# Designing a minibinder against Imm1

How does a small protein hold a surface where acidic side chains lie among exposed hydrophobic ones? Carboxylates need water or polar partners, while aromatic rings and methionine favor being covered. This is the problem posed by our site on immunity protein Imm1 from Actinomycetes, whose sequence here may represent a single domain.

Target sequence: MTATRALTADGTVHDSPDAEQLYDLLSELNLTFPFLVVERADGRDPEQHYIQVHLAEDGSCLVEHRDGGPDQHFRAVVGPPYAMKGHDEVAALVTSWARDDGEWRQRGQWQRVRV

Starting binder, 94 residues: QTEREAIEEALEAYMRFRPPGAEREYVEVAGRKLEYVATGSFAPEISKLTREIRRAMRRGEMTSEALAEALSDFFAEAGMEMPASLVEAAERLR

Folding the sequences together gives this model.
């Protein structure tokens, strides 16, 4: 198990949430509490190893991950944001990232971005 | 329009809801500046209802009648009028 730490927009912290907990946390997103951040807690630098989901005002989910440094920062828009299919896709992507199983790299159309 | 489509439209209208007096704010998380909409005391209730709706949809248990009732109860308990766009979506649940 790869240790992680999930942080919600209301300031709550969840240590190593499992797939079901991540699904619930993502289901709680709304324009008032619009983001979830999951960071590595396994010895890697959490400022340089995280994934975040941000619900935009147009209902799209902006997913970003950092893979070791600010020049390794990637963004994807995932799924239709209001349909259950789009939500399920975001949850699967974040769960894959948290497990560190590599599947998340195929689940998003990642583009490198400058911060 | 199918029942599933009506439910998804109502959910979309609900998720676009902004509490009165909401202001755009920024918080820093792990060196990242993230935008959120600061609201008063009922933001946790928005999150709770959203989670309950999605759980019910995931289990195949959400119906148009149940969603219409849940939305009506939410705004009644909050002491708020349902926004016009949500009223239209909720009417299509009937």
């Amino acid at each position: 198990m790869t240790a992680t730490r999930a942080l919600t927009a209301d300031g709550t912290v969840h240590d190593s949430p499992d797939a079901e907990q991540l699904y619930d946390l993502l289901s709680e997103l709304n324009l008032t509490f619009p983001f979830l951040v999951v960071e590595r807690a396994d010895g890697r630098d959490p400022e340089q190893h995280y994934i975040q989901v941000h619900l935009a005002e147009d209902g799209s989910c902006l997913v970003e991950h950092r893979d070791g440094g600010p020049d390794q920062h990637f963004r994807a828009v995932v799924g239709p944001p209001y349909a259950m299919k789009g939500h399920d896709e975001v949850a699967a992507l974040v769960t894959s990232w948290a497990r560190d199983d590599g599947e998340w790299r195929q689940r998003g159309q990642w583009q490198r971005v400058r911060v | 329009q199918t029942e599933r489509e009506a439910i998804e439209e109502a959910l979309e209208a609900y998720m676009r809801f902004r509490p009165p007096g909401a202001e755009r704010e920024y918080v820093e998380v792990a060196g990242r500046k993230l935008e959120y909409v600061a609201t008063g005391s009922f933001a946790p209730e928005i999150s709770k209802l959203t989670r309950e709706i999605r759980r019910a949809m995931r289990r195949g248990e959400m119906t148009s009648e149940a969603l219409a009732e849940a939305l009506s109860d939410f705004f009644a308990e909050a002491g708020m009028e349902m926004p016009a766009s949500l009223v239209e979506a909720a009417e299509r649940l009937r």

All structures and binding effects here are computed estimates that would need experimental confirmation. Each design makes one or more substitutions in the running best, which is initially the starting binder.

## 1. Positions 4 and 58

With glycine in place of Arg4 and methionine in place of Arg58, predicted binding strength seems lower than for the running best.

Binder Arg4 lies against target Met84, while Arg58, in the second helix, forms a salt bridge with target Glu20 and rests on Tyr23. Methionine cannot supply that charge, and glycine tends to destabilize helices. The variant has no reliably modelled placement, so we cannot trace its contacts or assign blame. The starting binder stays.

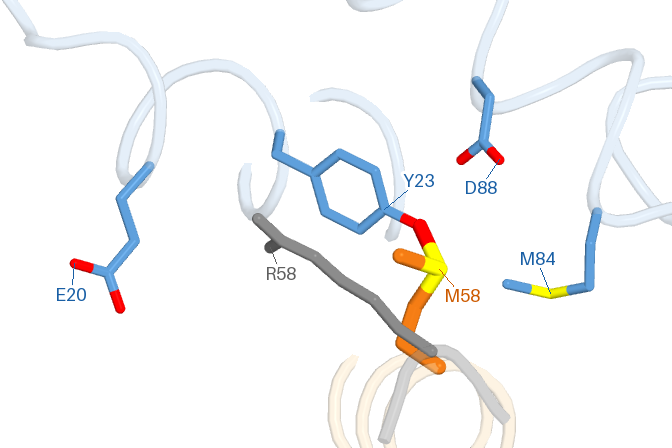
Methionine in place of Arg58 near target Glu20, Tyr23, Met84 and Asp88, with the old side chain gray, the new one orange and target residues blue. Each close-up shows one of several predicted models, with close polar atoms joined by dashes; the discussion ignores those that don't recur across predictions.

## 2. Position 50

Computed comparison places the design with glutamine in place of Thr50 above the running best.

Threonine, in the second helix, only grazes target Ser27 and Leu29. Glutamine hydrogen-bonds to the backbone of both, bonds to Asn30, and lies against Glu28 and Asn30. Its longer reach and terminal amide probably explain the gain, which comes despite lost contacts between binder Arg16 and target Tyr82 and between binder Arg51 and target Ser27. Gln50 carries forward.

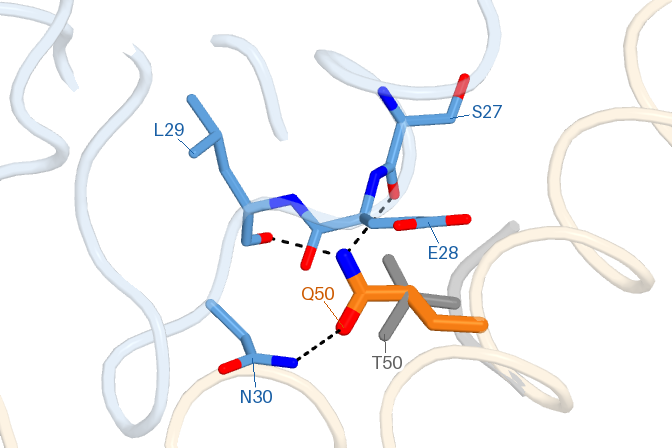
Glutamine in place of Thr50 beside target Ser27, Glu28, Leu29 and Asn30.

## 3. Positions 34 and 54

For the design with glutamine in place of Leu34 and isoleucine in place of Arg54, predicted affinity rises.

Loop residue 34 stays against target Phe35 and turns a simple contact with Gln52 into a hydrogen bond. Helical residue 54 keeps target Ser27 but exchanges His87 for Met84, a natural partner for isoleucine's hydrocarbon. Either change could be responsible, and both carry forward.

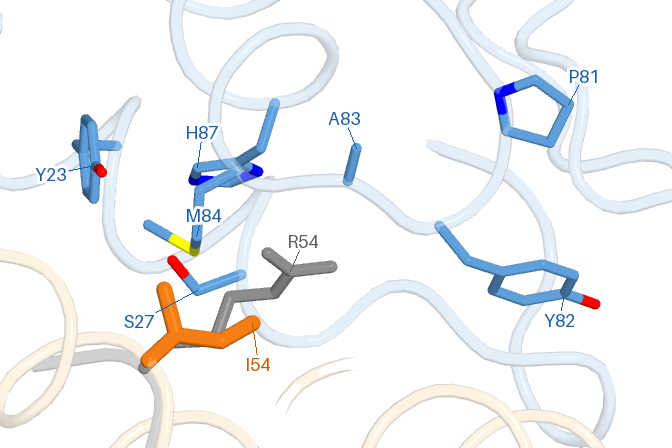
Isoleucine in place of Arg54 among target residues including Ser27, Met84 and His87.

## 4. Positions 16, 18, 30 and 34

Next come serine in place of Arg16, tyrosine in place of Arg18, glycine in place of Ala30 and arginine in place of Gln34. The predicted result is a large regression from the running best.

The binder settles into a different pose. Binder Arg16 no longer touches target Leu31 and Tyr82 or bonds to the backbone of Glu57, and Arg18's salt bridge to that glutamate disappears. Residue 30 leaves target Tyr50. The new Arg34 pairs with target Glu39, apparently too little compensation. Removing two arginines near Glu57 may matter, but no single cause is isolated. All four substitutions are dropped.

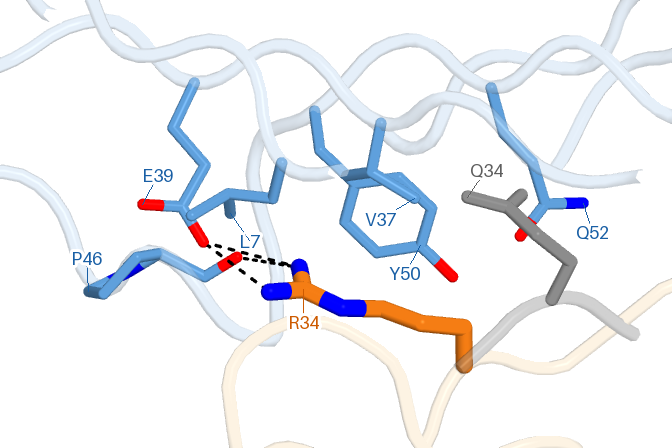
Arginine in place of Gln34, with the old binder laid onto the new pose, near target Val37, Glu39, Pro46 and Tyr50.

## 5. Position 35

With aspartate in place of Glu35, the binder is expected to grip the target about as tightly as the running best does.

This loop glutamate only brushes target Pro34 and Phe35, and aspartate does the same while also grazing His54. Shortening a peripheral side chain without changing its charge seems to matter little. Glu35 stays.

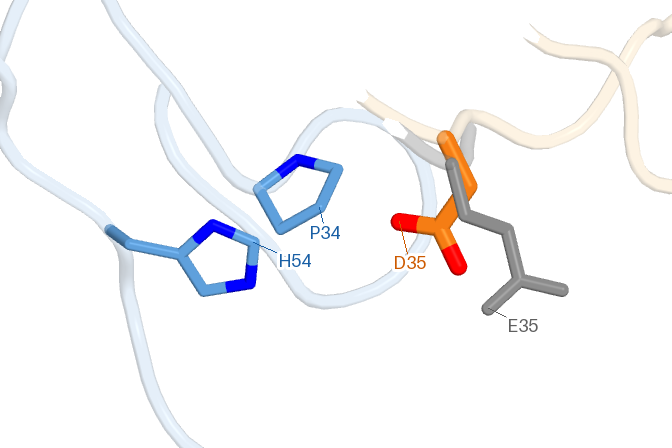
Aspartate in place of Glu35 near target Pro34 and His54.

## 6. Positions 37 and 74

With threonine in place of Val37 and leucine in place of Phe74, modelled binding seems weaker than for the running best.

Binder Val37, in the second strand, shares a backbone-to-backbone hydrogen bond with target Thr32. Threonine keeps contact but loses the bond. Although similar in shape to valine, it is more polar and may shift the strand. Residue 74 makes no lasting contact in either form, though it could affect the fold. Neither substitution is kept.

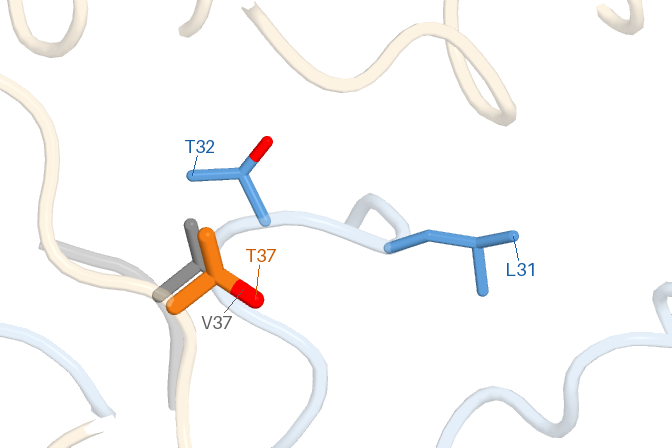
Threonine in place of Val37 beside target Leu31 and Thr32.

## 7. Position 12

Phenylalanine in place of Glu12 gives a design computed to be about level with the running best.

Both side chains extend from the first helix to target Tyr82. An aromatic ring is a plausible partner for tyrosine, but binder Arg16 loses its hydrogen bond to the backbone of target Glu57, perhaps offsetting any benefit. The running best is unchanged.

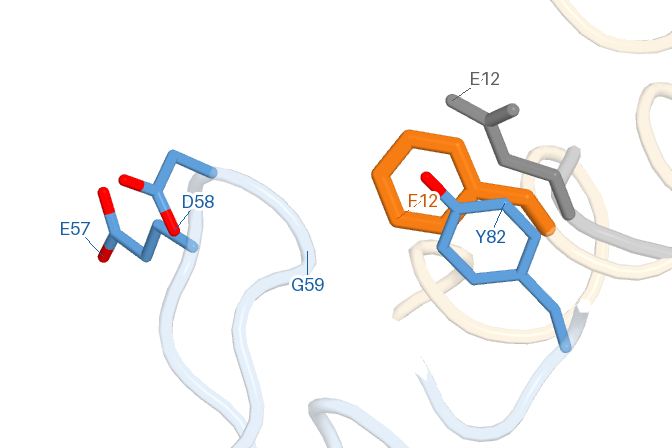
Phenylalanine in place of Glu12 near target Glu57, Asp58, Gly59 and Tyr82.

## 8. Position 15

For the design with leucine in place of Met15, predicted affinity falls sharply.

Methionine, in the first helix, touches target Tyr82 while its backbone hydrogen-bonds to that of Leu31. Leucine touches Tyr82 and Asn30, but the backbone bond is gone. Its branched side chain may fit poorly where flexible methionine lets the two backbones approach. Met15 stays.

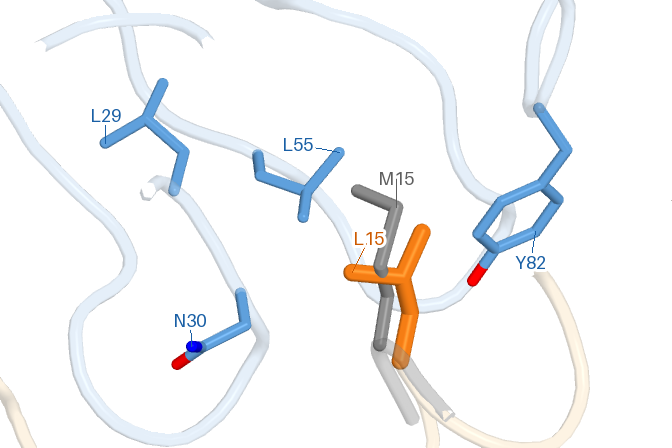
Leucine in place of Met15 among target Leu29, Asn30, Leu55 and Tyr82.

## 9. Position 58

Asparagine in place of Arg58 is predicted to be a large step down from the running best.

Arginine offers a charged tip to target Glu20 and a long stem to Tyr23. Short, neutral asparagine loses the salt bridge and only skims Tyr23 and Met84. This single substitution suggests that reach and charge matter here, and that losing Arg58 may also have hurt design 1. We keep the arginine.

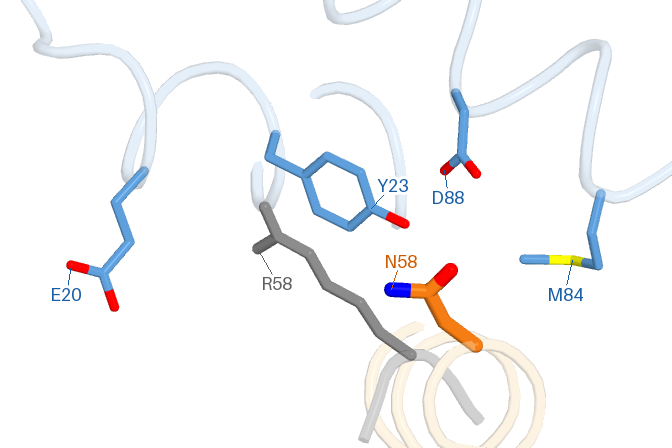
Asparagine in place of Arg58 near target Glu20, Tyr23, Met84 and Asp88.

## 10. Positions 26 and 36

With lysine in place of Tyr26 and leucine in place of Tyr36, the modelled grip is about as tight as that of the running best.

Residue 26, in the first strand, has no persistent target partner before or after. In the second strand, Leu36 preserves tyrosine's contact with target Ala9 and adds Phe35, so an aromatic ring seems unnecessary there. Neither substitution carries forward.

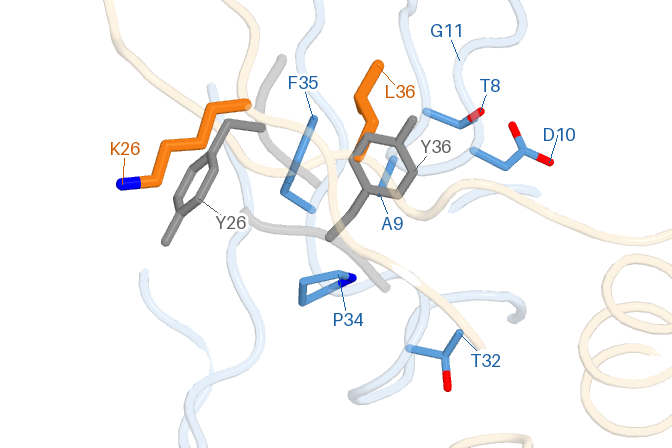
Leucine in place of Tyr36 and lysine in place of Tyr26, with target residues including Ala9, Pro34 and Phe35.

## 11. Positions 4, 12, 14 and 47

This design has glutamine in place of Arg4, phenylalanine in place of Glu12, leucine in place of Tyr14 and alanine in place of Ser47. Its predicted binding strength seems higher than for the running best.

Phe12 now covers target Asp58 and Gly59 as well as Tyr82. Gln4 largely lets go of target Met84, and residue 14 remains without a stable partner. Ala47 keeps serine's contact with target Glu28, and alanine generally favors helices. Since Phe12 alone made no clear difference in design 7, the gain probably needs at least one of its companions. All four carry forward.

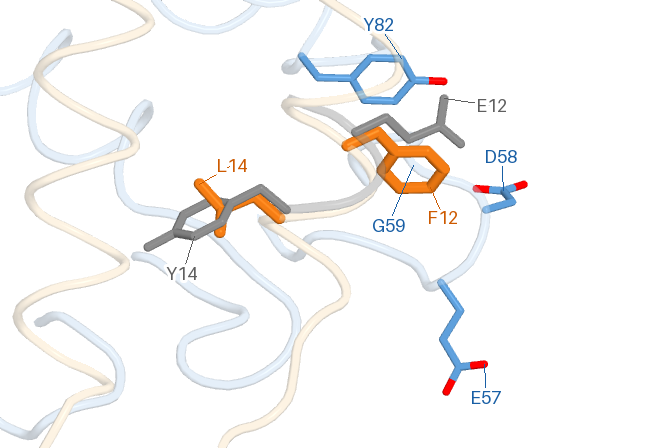
Phenylalanine in place of Glu12 and leucine in place of Tyr14, with target Glu57, Asp58, Gly59 and Tyr82.

## 12. Positions 22 and 44

Computed comparison puts the design with valine in place of Ala22 and aspartate in place of Pro44 above the running best.

Loop residue 22 gains a contact with target Thr32. Pro44, in the second helix, only grazes target Phe33, and its replacement sits near Asp10, a like-charge pairing that should be unfavorable. Meanwhile binder Ala38 gains a backbone hydrogen bond with target Ala9 and a contact with Phe33, although binder Gln34 loses its bond to target Gln52. A small repositioning may outweigh the repulsion. Both substitutions carry forward, with neither credited alone.

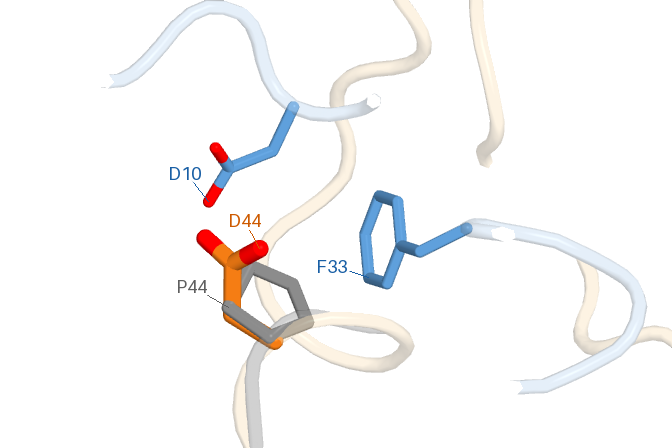
Aspartate in place of Pro44 near target Asp10 and Phe33.

## 13. Positions 15 and 72

With glutamine in place of Met15 and arginine in place of Ser72, predicted affinity stays about level.

Gln15 preserves methionine's contact with target Asn30 and the backbone bond to Leu31, and also reaches Tyr82. Residue 72, in the third helix, does not engage the target. Glutamine resembles methionine in length and flexibility, so comparison with leucine in design 8 suggests that shape matters more than hydrophobicity at position 15. Neither substitution is kept.

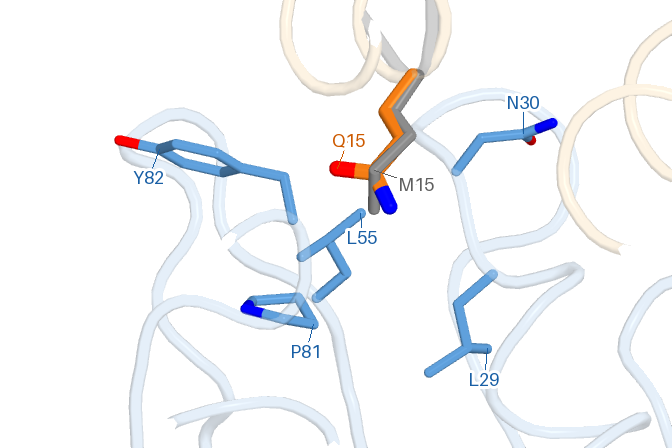
Glutamine in place of Met15 near target Leu29, Asn30 and Tyr82.

## 14. Position 74

Leucine in place of Phe74 brings no clear predicted change from the running best.

Neither side chain holds the target, though binder Gln34 regains its bond to target Gln52. This points to Thr37 as the likelier cause of the loss in design 6, bearing in mind that the binder has changed since then. Phe74 stays.

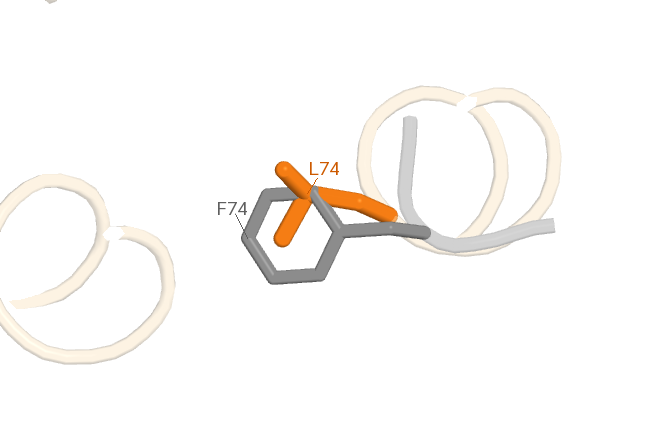
Leucine in place of Phe74, with no target residue close enough to be drawn.

## 15. Positions 46 and 47

With asparagine in place of Ile46 and phenylalanine in place of Ala47, the binder is expected to grip far more loosely than the running best does.

Residue 46 only brushes target Asn30 in either form. Phe47 adds target Asp10 to alanine's partners, Glu28 and Phe33. Yet binder Ala38 loses its backbone bond to target Ala9, and binder Arg51 and Ile54 lose close contact with target Glu28 and Met84, respectively. The ring may wedge the surfaces apart, or asparagine may destabilize the helix. Both are dropped.

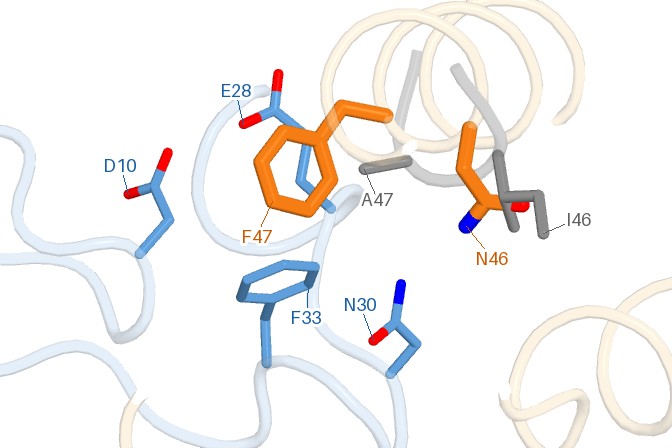
Phenylalanine in place of Ala47 and asparagine in place of Ile46, near target Asp10, Glu28, Asn30 and Phe33.

## 16. Position 51

With leucine in place of Arg51, modelled binding strength seems level with the running best.

Leucine gives up the salt bridge to target Glu28 and the contact with Ser27, but still lies against Asp24 and Glu28. Unlike the bridge made by binder Arg58, this one appears dispensable, a difference the contacts alone do not explain. Arg51 stays.

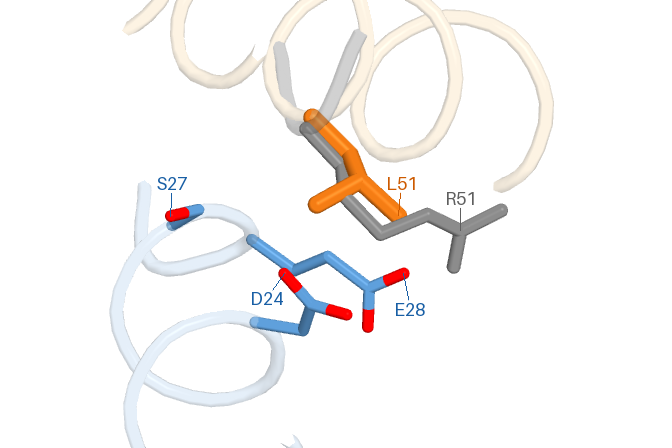
Leucine in place of Arg51 beside target Asp24, Ser27 and Glu28.

## 17. Position 43

The design with serine in place of Ala43 is computed to sit about level with the running best.

Both small side chains meet target Phe33 from the second helix. Elsewhere, binder Ala38 loses its bond to target Ala9 while binder Arg32 gains one to target Tyr50, among other shifts that may cancel out. Ala43 stays.

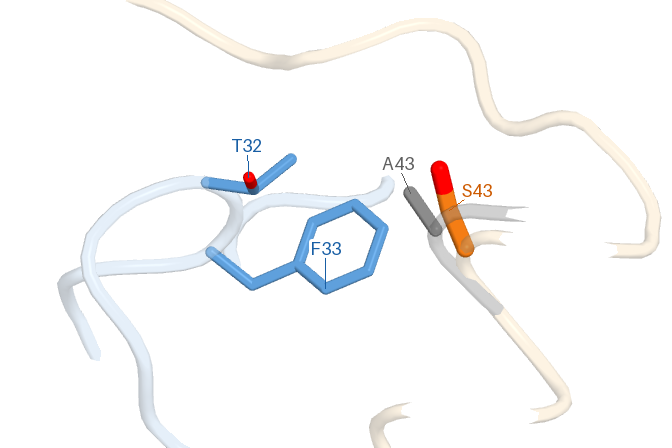
Serine in place of Ala43 beside target Thr32 and Phe33.

## What the predictions favor

The overall best is design 12, which includes the substitutions from designs 2, 3 and 11. It has a confidently modelled interface and is predicted to bind far better than the starting binder.

Final sequence: QTEQEAIEEALFALMRFRPPGVEREYVEVAGRKQEYVATGSFADEIAKLQREIIRAMRRGEMTSEALAEALSDFFAEAGMEMPASLVEAAERLR

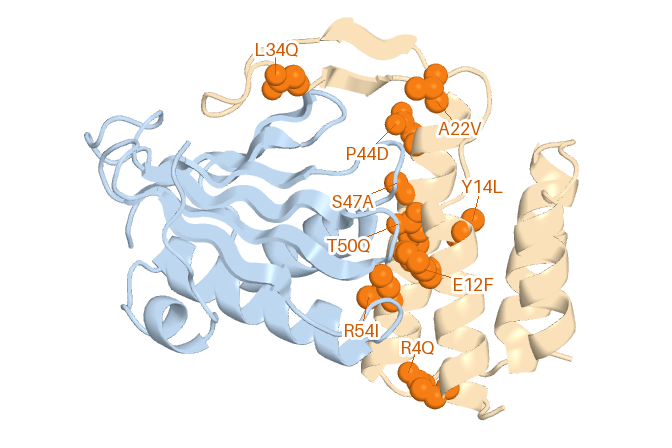
The final complex, with the target pale blue, the binder pale orange and side chains that differ from the start as orange spheres.

Along the binder's second helix, the predictions favor a long, positive side chain at 58 for target Glu20 and Tyr23, and glutamine at 50 for the backbone of target Ser27 and Leu29 and for Asn30. These two positions have the clearest support. Hydrophobic Ile54 beside target Met84 and small residues at binder positions 43 and 47 beside target Phe33 also fit, though their individual benefits are unproven. Position 51 tolerates losing its charge.

In the first helix, the models favor a slender, flexible side chain at 15 that preserves the backbone bond to target Leu31, and they accommodate an aromatic at 12 against target Tyr82. Binder Arg16 and Arg18, near target Leu31 and Glu57, and Val37 in the second strand seem worth keeping, on less direct evidence.

The predictions argue against leucine at 15, a short neutral residue at 58, and a bulky residue at 47 combined with asparagine at 46. Above all, they discourage adding local contacts at the expense of backbone hydrogen bonds and the overall pose.